The target is RuvC, the crossover junction endodeoxyribonuclease of Corynebacterium jeikeium, an enzyme that resolves Holliday junctions in DNA.

Target sequence: MGIDPGLTRCGLSVVQAGKGRAVYPVAVGVVRTPSDMPVEQRLNKLFDAVEQWFDDYQPHVVALERVFERSNVSTVMNTAHASGVLMLAAARRGVDVHMYTPSEVKKSISGNGRADKAQMTRMITRILGLSEAPKPPDAADALALAVCHCWRAPLNHLVKGKL

The starting design is an 88-residue minibinder: GVHYSNKQQDKIENDLMDLVWEVYDIVKSGIKPSSSKINRIIRDLESFQEMITTIRRINKGKDPVEVYMADLFLAAISNSLKFFRKLQ

In silico complex, binder last:
Amino acid sequence: MGIDPGLTRCGLSVVQAGKGRAVYPVAVGVVRTPSDMPVEQRLNKLFDAVEQWFDDYQPHVVALERVFERSNVSTVMNTAHASGVLMLAAARRGVDVHMYTPSEVKKSISGNGRADKAQMTRMITRILGLSEAPKPPDAADALALAVCHCWRAPLNHLVKGKL
Amino acid sequence: GVHYSNKQQDKIENDLMDLVWEVYDIVKSGIKPSSSKINRIIRDLESFQEMITTIRRINKGKDPVEVYMADLFLAAISNSLKFFRKLQ
Repeated sequence: MGIDPGLTRCGLSVVQAGKGRAVYPVAVGVVRTPSDMPVEQRLNKLFDAVEQWFDDYQPHVVALERVFERSNVSTVMNTAHASGVLMLAAARRGVDVHMYTPSEVKKSISGNGRADKAQMTRMITRILGLSEAPKPPDAADALALAVCHCWRAPLNHLVKGKL
Repeated sequence: GVHYSNKQQDKIENDLMDLVWEVYDIVKSGIKPSSSKINRIIRDLESFQEMITTIRRINKGKDPVEVYMADLFLAAISNSLKFFRKLQ
């Protein structure tokens, strides 16, 4: 399950790994919370939505974006709060969490850690065999995280040394 | 010493990921590969170990994400070498 954390818009996705590098889309969506709602209520709505996705899709792993360089302090704090809620939800379910920087995702998907948004969207559309680019952009970002994790799983396995 | 452009570094890491997938498939299958395949994989792992060490050195103090990735690659290479050297 790939999650692009954000308090106003949180992208969610589920993909299924196939043989080798094959990955298949299962679900994609965006959780929205009103910006005029108190932060603690927005976090509660986010938690409830993610819990529903865990119930619906029963993921083994959550791939979460590590983002702290984008924006002003207020936006970074809200993203950190959302990330904390998501990590808590995963921990309560025994779901492993892996965090990836935007550069790691771009390098894994396109081979270029500095790929632009359009390149990333085109690559994700092709990799998943989608007839059209995923919309909104938050959905494409969440799908990229899920694919990145699937393609990084062999590396992560070899790093652990349980061969 | 040796220097790699950003494009060369990306290619080295992408080529190494292809080897990572090959090693992973062998480990997952549990089937011992031929002696010639084992020896080729060991040579390739040793070559990538040198290249990734160089990439780490180039990026040290400059790009912490690249250093982190290099350390992951070096750990995977080291563990893979231990695995295949036991099969020789």

The target site combines a largely nonpolar stretch, from Trp151 along a helix to Leu163 in a loop, with a polar region around Thr101, Ser103 and Lys107. The binder meets it with helices 1 and 3. All structures and binding effects here are computed, and would need confirming by experiment. Each round makes substitutions in the reference, meaning the best binder so far.

## Round 1: positions 66 and 76

Glutamate 66 to lysine is paired with alanine 76 to leucine. On helix 3, Glu66 forms a salt bridge with target Lys107, and Ala76 rests against target Leu158. Placed in the reference, the pair shifts predicted binding very unfavorably and is dropped. The model finds no reliable bound arrangement. Charge reversal or added bulk could be responsible, and this round cannot separate them.

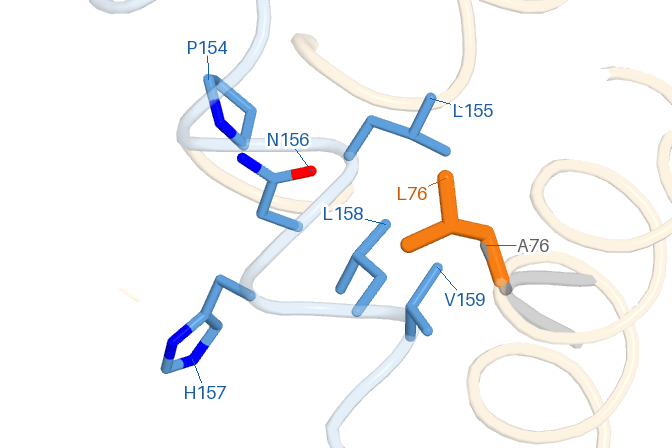
Alanine 76 to leucine, overlaid on the earlier pose near target Leu155, Leu158 and Val159, with the old side chain gray, the new orange and target residues blue. Each close-up shows one of several predicted models, with close polar atoms joined by dashes; the discussion ignores those that don't recur across predictions.

## Round 2: position 20

Valine 20 to isoleucine enlarges a helix 1 residue that touches target Pro154, Leu155 and Leu158. Predicted affinity is neither gained nor lost, so valine stays. Isoleucine meets the same three residues, suggesting that the extra methyl group fits but adds little.

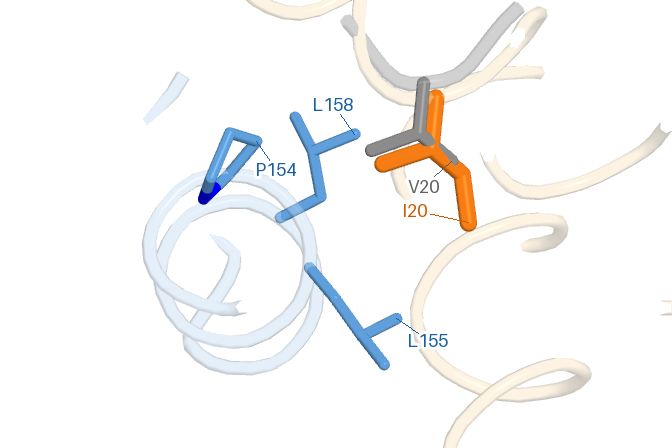
Valine 20 to isoleucine, with target Pro154, Leu155 and Leu158.

## Round 3: position 6

Asparagine 6 to aspartate adds a negative charge where helix 1 grazes target Arg114. Next to the reference, the variant is predicted to bind about equally well, and it is not kept. Asp6 forms a salt bridge with that arginine, but the cost of shedding water may offset the attraction.

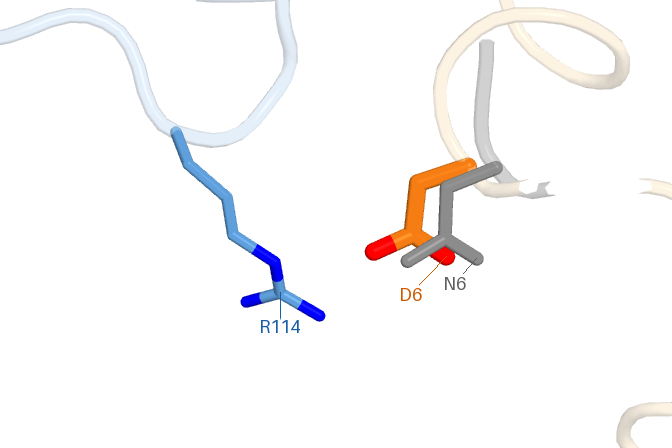
Asparagine 6 to aspartate, with target Arg114.

## Round 4: positions 15 and 73

Aspartate 15 to asparagine accompanies phenylalanine 73 to tyrosine. Asp15, on helix 1, has no steady target contact, while Phe73, on helix 3, lies against target Leu155. Modelled binding is better than that of the reference, and both substitutions carry forward.

Tyr73 keeps the leucine contact and adds a hydrogen bond to target Arg152, while Asn15 remains unengaged. Binder Asp10 and Asn14 also gain hydrogen bonds to the target backbone at Gly113 and Gly111. The tyrosine hydroxyl is a plausible contributor, though neither substitution is tested alone.

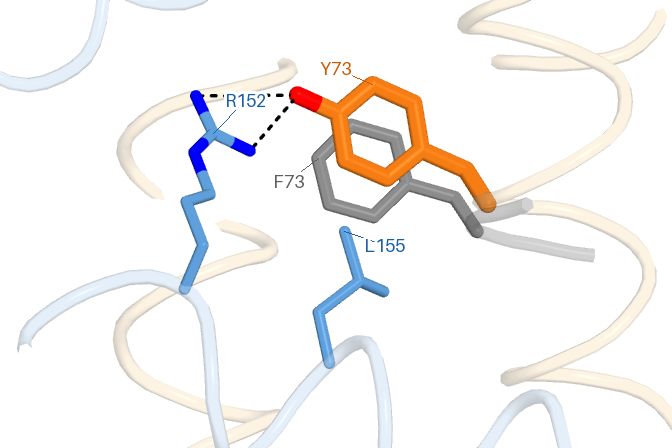
Phenylalanine 73 to tyrosine, with target Arg152 and Leu155.

## Round 5: position 76

Alanine 76 to leucine now appears alone, at the contact with target Leu158. The variant loses a great deal of predicted affinity and is discarded. Again no dependable complex emerges. The likely explanation is that helix 3 passes too close to the target here for a large side chain, which could also account for round 1.

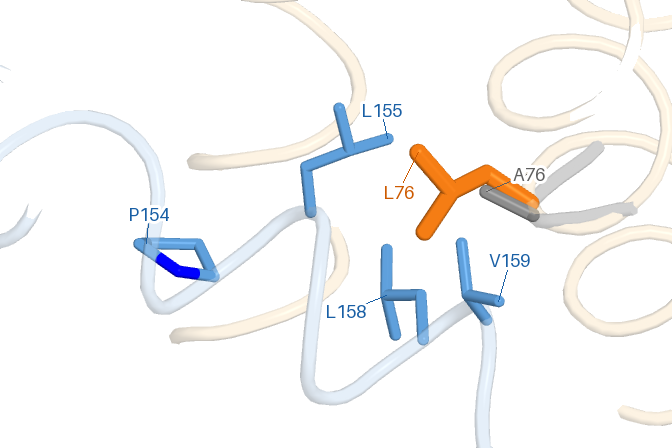
Alanine 76 to leucine, overlaid on the earlier pose near target Pro154, Leu155, Leu158 and Val159.

## Round 6: positions 27 and 66

Valine 27 to isoleucine joins glutamate 66 to lysine. Val27, on helix 1, touches target Leu163, and Glu66 bonds with target Ser103 and Lys107. The pair leaves computed binding about where it was, and the reference stands.

Ile27 keeps its partner, whereas Lys66 has no steady contact, and the two backbone hydrogen bonds from round 4 disappear. Binder Met69 gains contact with target Arg152. The Glu66 salt bridge seems dispensable, unless the other changes compensate.

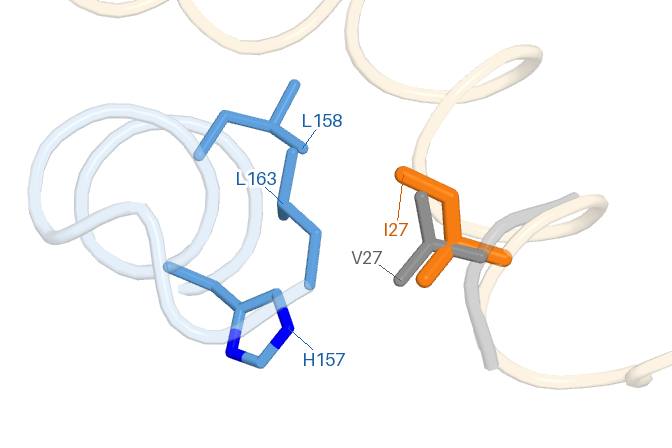
Valine 27 to isoleucine, with target His157, Leu158 and Leu163.

## Round 7: position 79

Asparagine 79 to isoleucine replaces a helix 3 amide that hydrogen-bonds to the backbone of target Leu158 and Val159 and touches Gly161. As a result, predicted affinity is lost, and asparagine stays.

Ile79 lies against target Val159, Gly161 and Leu163, but its side chain cannot form hydrogen bonds. Binder Val20 and Ala76 also lose contact with target Leu158, so the amide probably helps align the surrounding nonpolar surfaces.

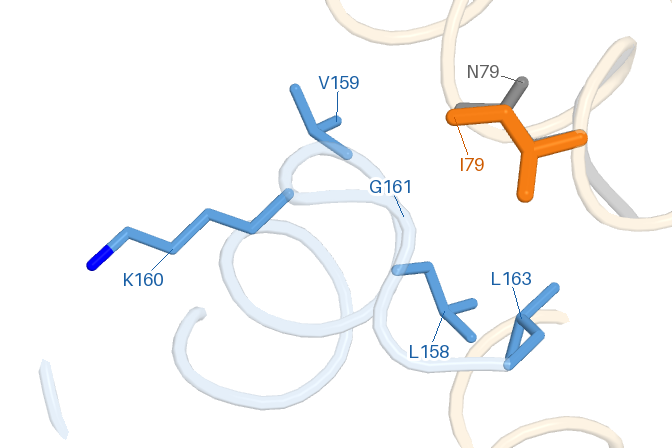
Asparagine 79 to isoleucine, with target Leu158, Val159, Gly161 and Leu163.

## Round 8: position 65

Valine 65 to glutamate alters a helix 3 residue lying against target Phe68 and Thr101. The variant is predicted to bind better than the reference and replaces it.

Glu65 keeps both contacts and adds hydrogen bonds to target Thr101 and the backbone of Ser103. Its methylene groups apparently preserve the packing, while its carboxylate satisfies polar groups near the start of a target helix, where negative charge is often favorable.

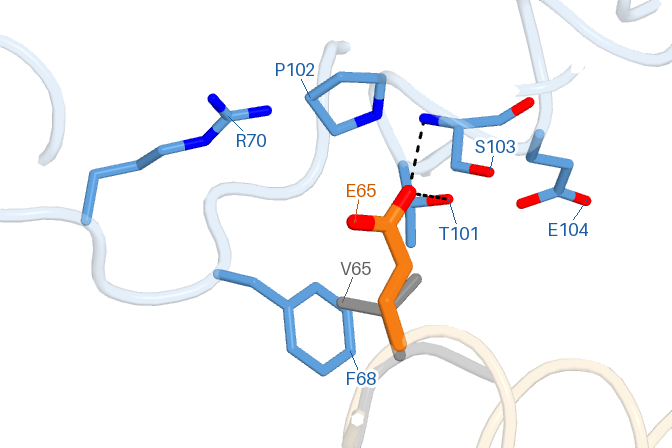
Valine 65 to glutamate, with target Phe68, Thr101 and Ser103.

## Round 9: positions 6 and 24

Asparagine 6 to glutamate comes with tyrosine 24 to histidine, both on helix 1. Asn6 brushes target Arg114, and Tyr24 sits against target Pro154 and His157. Expected binding is on par with the reference, so neither is adopted.

Glu6 forms a salt bridge with the arginine, and His24 keeps both contacts while hydrogen-bonding to target His157. Binder Ala75 loses contact with target Val159. As in round 3, new polar bonds may merely replace bonds to water.

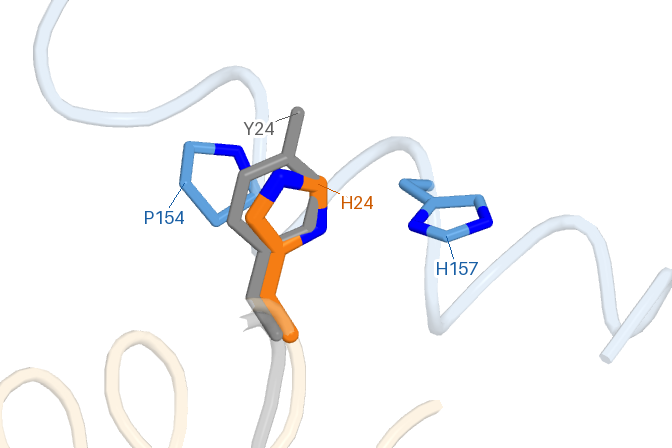
Tyrosine 24 to histidine, with target Pro154 and His157.

## Round 10: positions 24 and 69

Tyrosine 24 to histidine returns with methionine 69 to isoleucine. Tyr24 contacts target Pro154 and His157, and Met69, on helix 3, touches target Glu104. The variant gains predicted affinity and becomes the reference.

His24 again hydrogen-bonds to target His157, and Ile69 reaches target Ser103 as well as Glu104, although binder Asp10 loses its salt bridge to target Lys107. Round 9 suggests that the compact, branched isoleucine matters, but it is not tested alone and the two may cooperate.

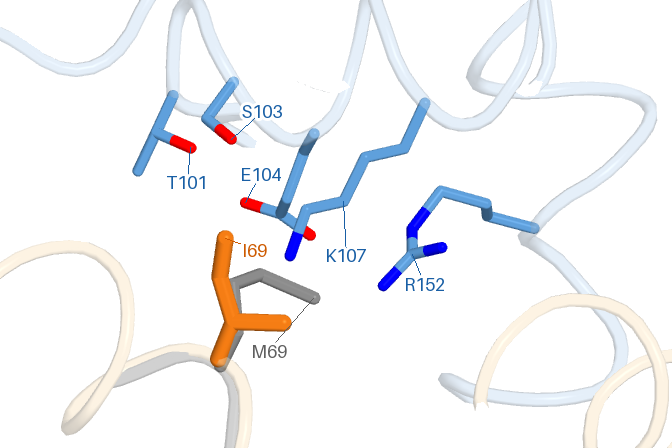
Methionine 69 to isoleucine, with target Ser103, Glu104 and nearby residues.

## Round 11: positions 20 and 83

Valine 20 to tyrosine is combined with phenylalanine 83 to isoleucine. Val20 nestles among target Pro154, Leu155 and Leu158, and Phe83, on helix 3, touches target Leu163. Together they shift modelled binding very unfavorably and are dropped.

Tyr20 loses the proline contact, and Ile83 has no steady partner. Crowding at position 20, shorter reach at 83, or both could explain the loss.

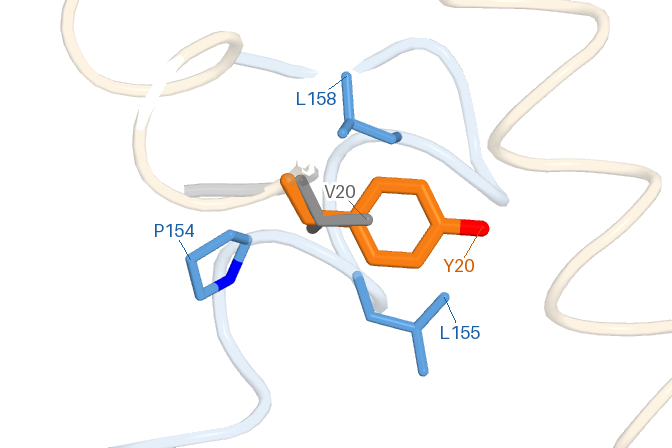
Valine 20 to tyrosine, with target Pro154, Leu155 and Leu158.

## Round 12: positions 24 and 75

Histidine 24 to glutamate is paired with alanine 75 to leucine. His24 engages target Pro154 and His157, while Ala75, on helix 3, only skims target Leu158 and Val159. Computed affinity is neither gained nor lost, and the reference is unchanged.

Glu24 preserves the contacts and the hydrogen bond, and Leu75 settles against target Val159. Position 75 appears to have room that position 76 lacks.

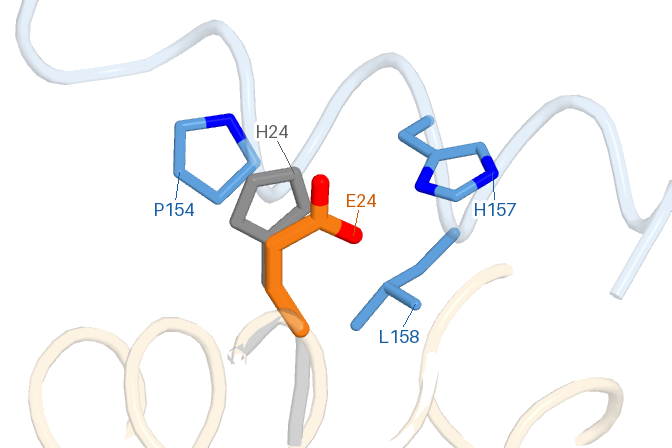
Histidine 24 to glutamate, with target Pro154, His157 and Leu158.

## Round 13: positions 73 and 79

Tyrosine 73 to leucine and asparagine 79 to phenylalanine replace residues that hydrogen-bond, respectively, to target Arg152 and the backbone of target Leu158 and Val159. Next to the reference, the variant is predicted to bind worse and is set aside.

Leu73 still touches target Leu155, and Phe79 meets target Leu158 and Gly161, but the hydrogen bonds are gone. Nonpolar contact seems a poor substitute, as in round 7, though each substitution's share is unknown.

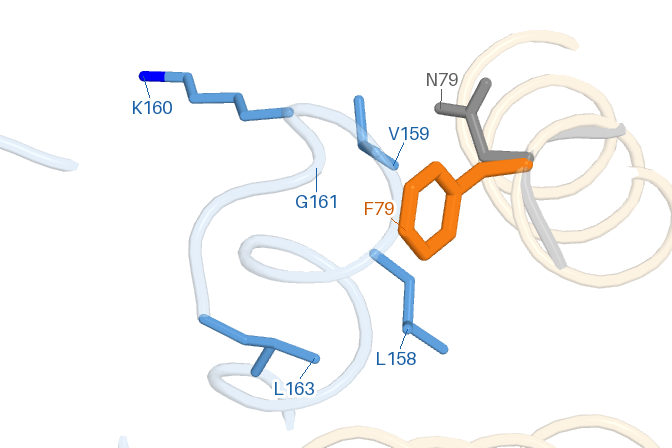
Asparagine 79 to phenylalanine, with target Leu158, Val159, Gly161 and Leu163.

## Round 14: positions 23 and 66

Valine 23 to isoleucine accompanies glutamate 66 to methionine. Val23, on helix 1, touches target Leu158, and Glu66 bonds with target Ser103 and Lys107. Predicted binding is worse than that of the reference, so neither is kept.

Ile23 retains its contact, Met66 only grazes the lysine, and binder His24 loses hold of target His157. Since removing Glu66 is tolerated in round 6, extra bulk at position 23 may be displacing helix 1, but methionine could also contribute.

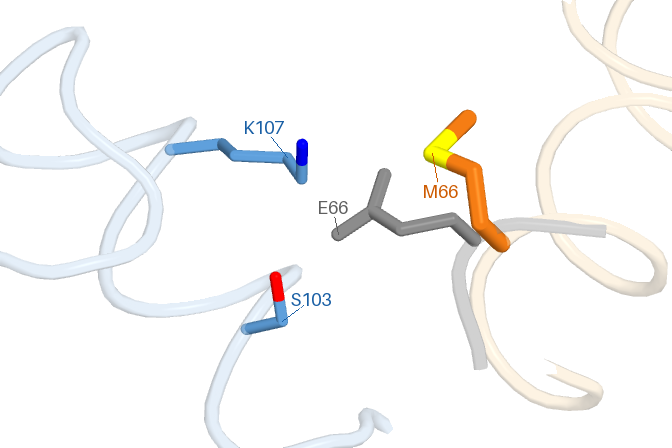
Glutamate 66 to methionine, with target Ser103 and Lys107.

## Round 15: positions 18 and 20

Aspartate 18 to serine and valine 20 to proline both fall in helix 1. Asp18 forms a salt bridge with target Arg21, and Val20 contacts target Pro154, Leu155 and Leu158. The variant loses much of its predicted affinity and is discarded.

Ser18 has no steady contact. Pro20 keeps all three partners, but binder His24 loses its contact with target Pro154 and its hydrogen bond to His157. Proline may distort the helix, and the missing salt bridge may add to the cost.

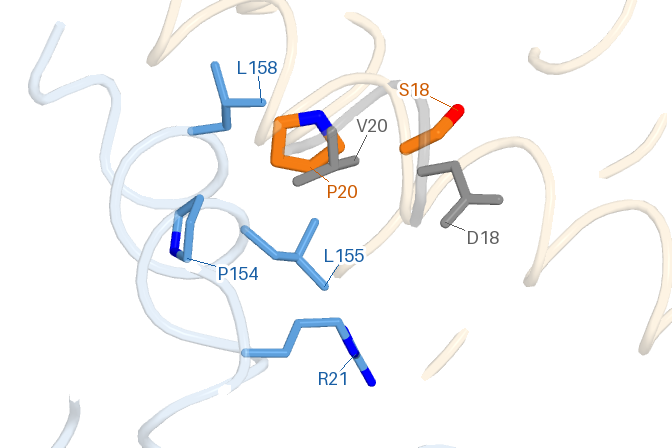
Valine 20 to proline and aspartate 18 to serine, with target Arg21, Pro154, Leu155 and Leu158.

## Round 16: positions 13 and 76

Glutamate 13 to aspartate comes with alanine 76 to lysine. Glu13, on helix 1, forms a salt bridge with target Lys107, and Ala76 touches target Leu158. Placed in the reference, the pair shifts expected binding sharply for the worse and is not retained.

Asp13 keeps its salt bridge and adds another to target Arg152. Lys76 meets target Leu155 instead of Leu158, and binder His24 separates from target His157. Given round 5, bulk at position 76 is the likelier cause.

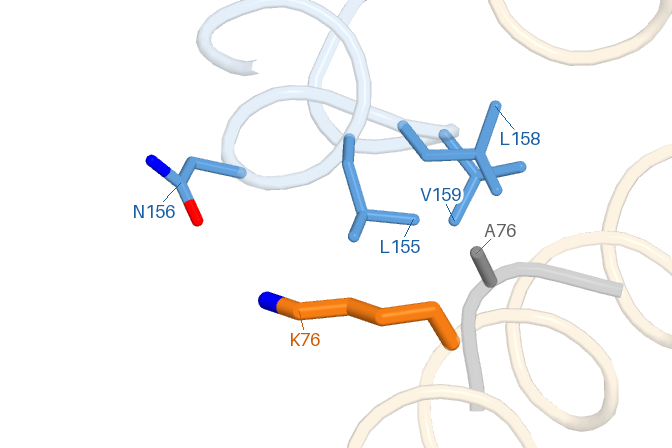
Alanine 76 to lysine, with target Leu155, Asn156, Leu158 and Val159.

## The resulting design

The best design is the reference from round 10, predicted to bind far better than the start. It carries aspartate 15 to asparagine, tyrosine 24 to histidine, valine 65 to glutamate, methionine 69 to isoleucine and phenylalanine 73 to tyrosine.

Final sequence: GVHYSNKQQDKIENNLMDLVWEVHDIVKSGIKPSSSKINRIIRDLESFQEMITTIRRINKGKDPEEVYIADLYLAAISNSLKFFRKLQ

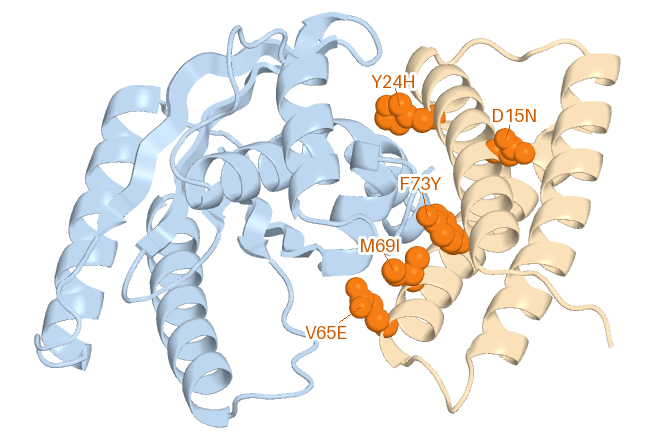
The whole final complex, with the target pale blue, the binder pale orange and side chains that differ from the start as orange spheres.

The predictions favor a close nonpolar fit along target Trp151 to Leu163, supplied by binder Met17, Val20, Trp21, Val23, Val27, Ala76 and Phe83, though positions 17 and 21 are never varied. Position 76 does best with a small side chain, and position 20 accepts valine or isoleucine.

Around that core, they favor binder residues that both pack and hydrogen-bond: Glu65, Asn79 and probably Tyr73. Position 24 accommodates tyrosine, histidine or glutamate, with histidine favored alongside Ile69. An added salt bridge at position 6 brings no evident predicted gain. The modelled outcomes argue against bulk at 76 and nonpolar replacements at 79 and, less certainly because the substitutions come in pairs, against tyrosine or proline at 20 and a smaller side chain at 83.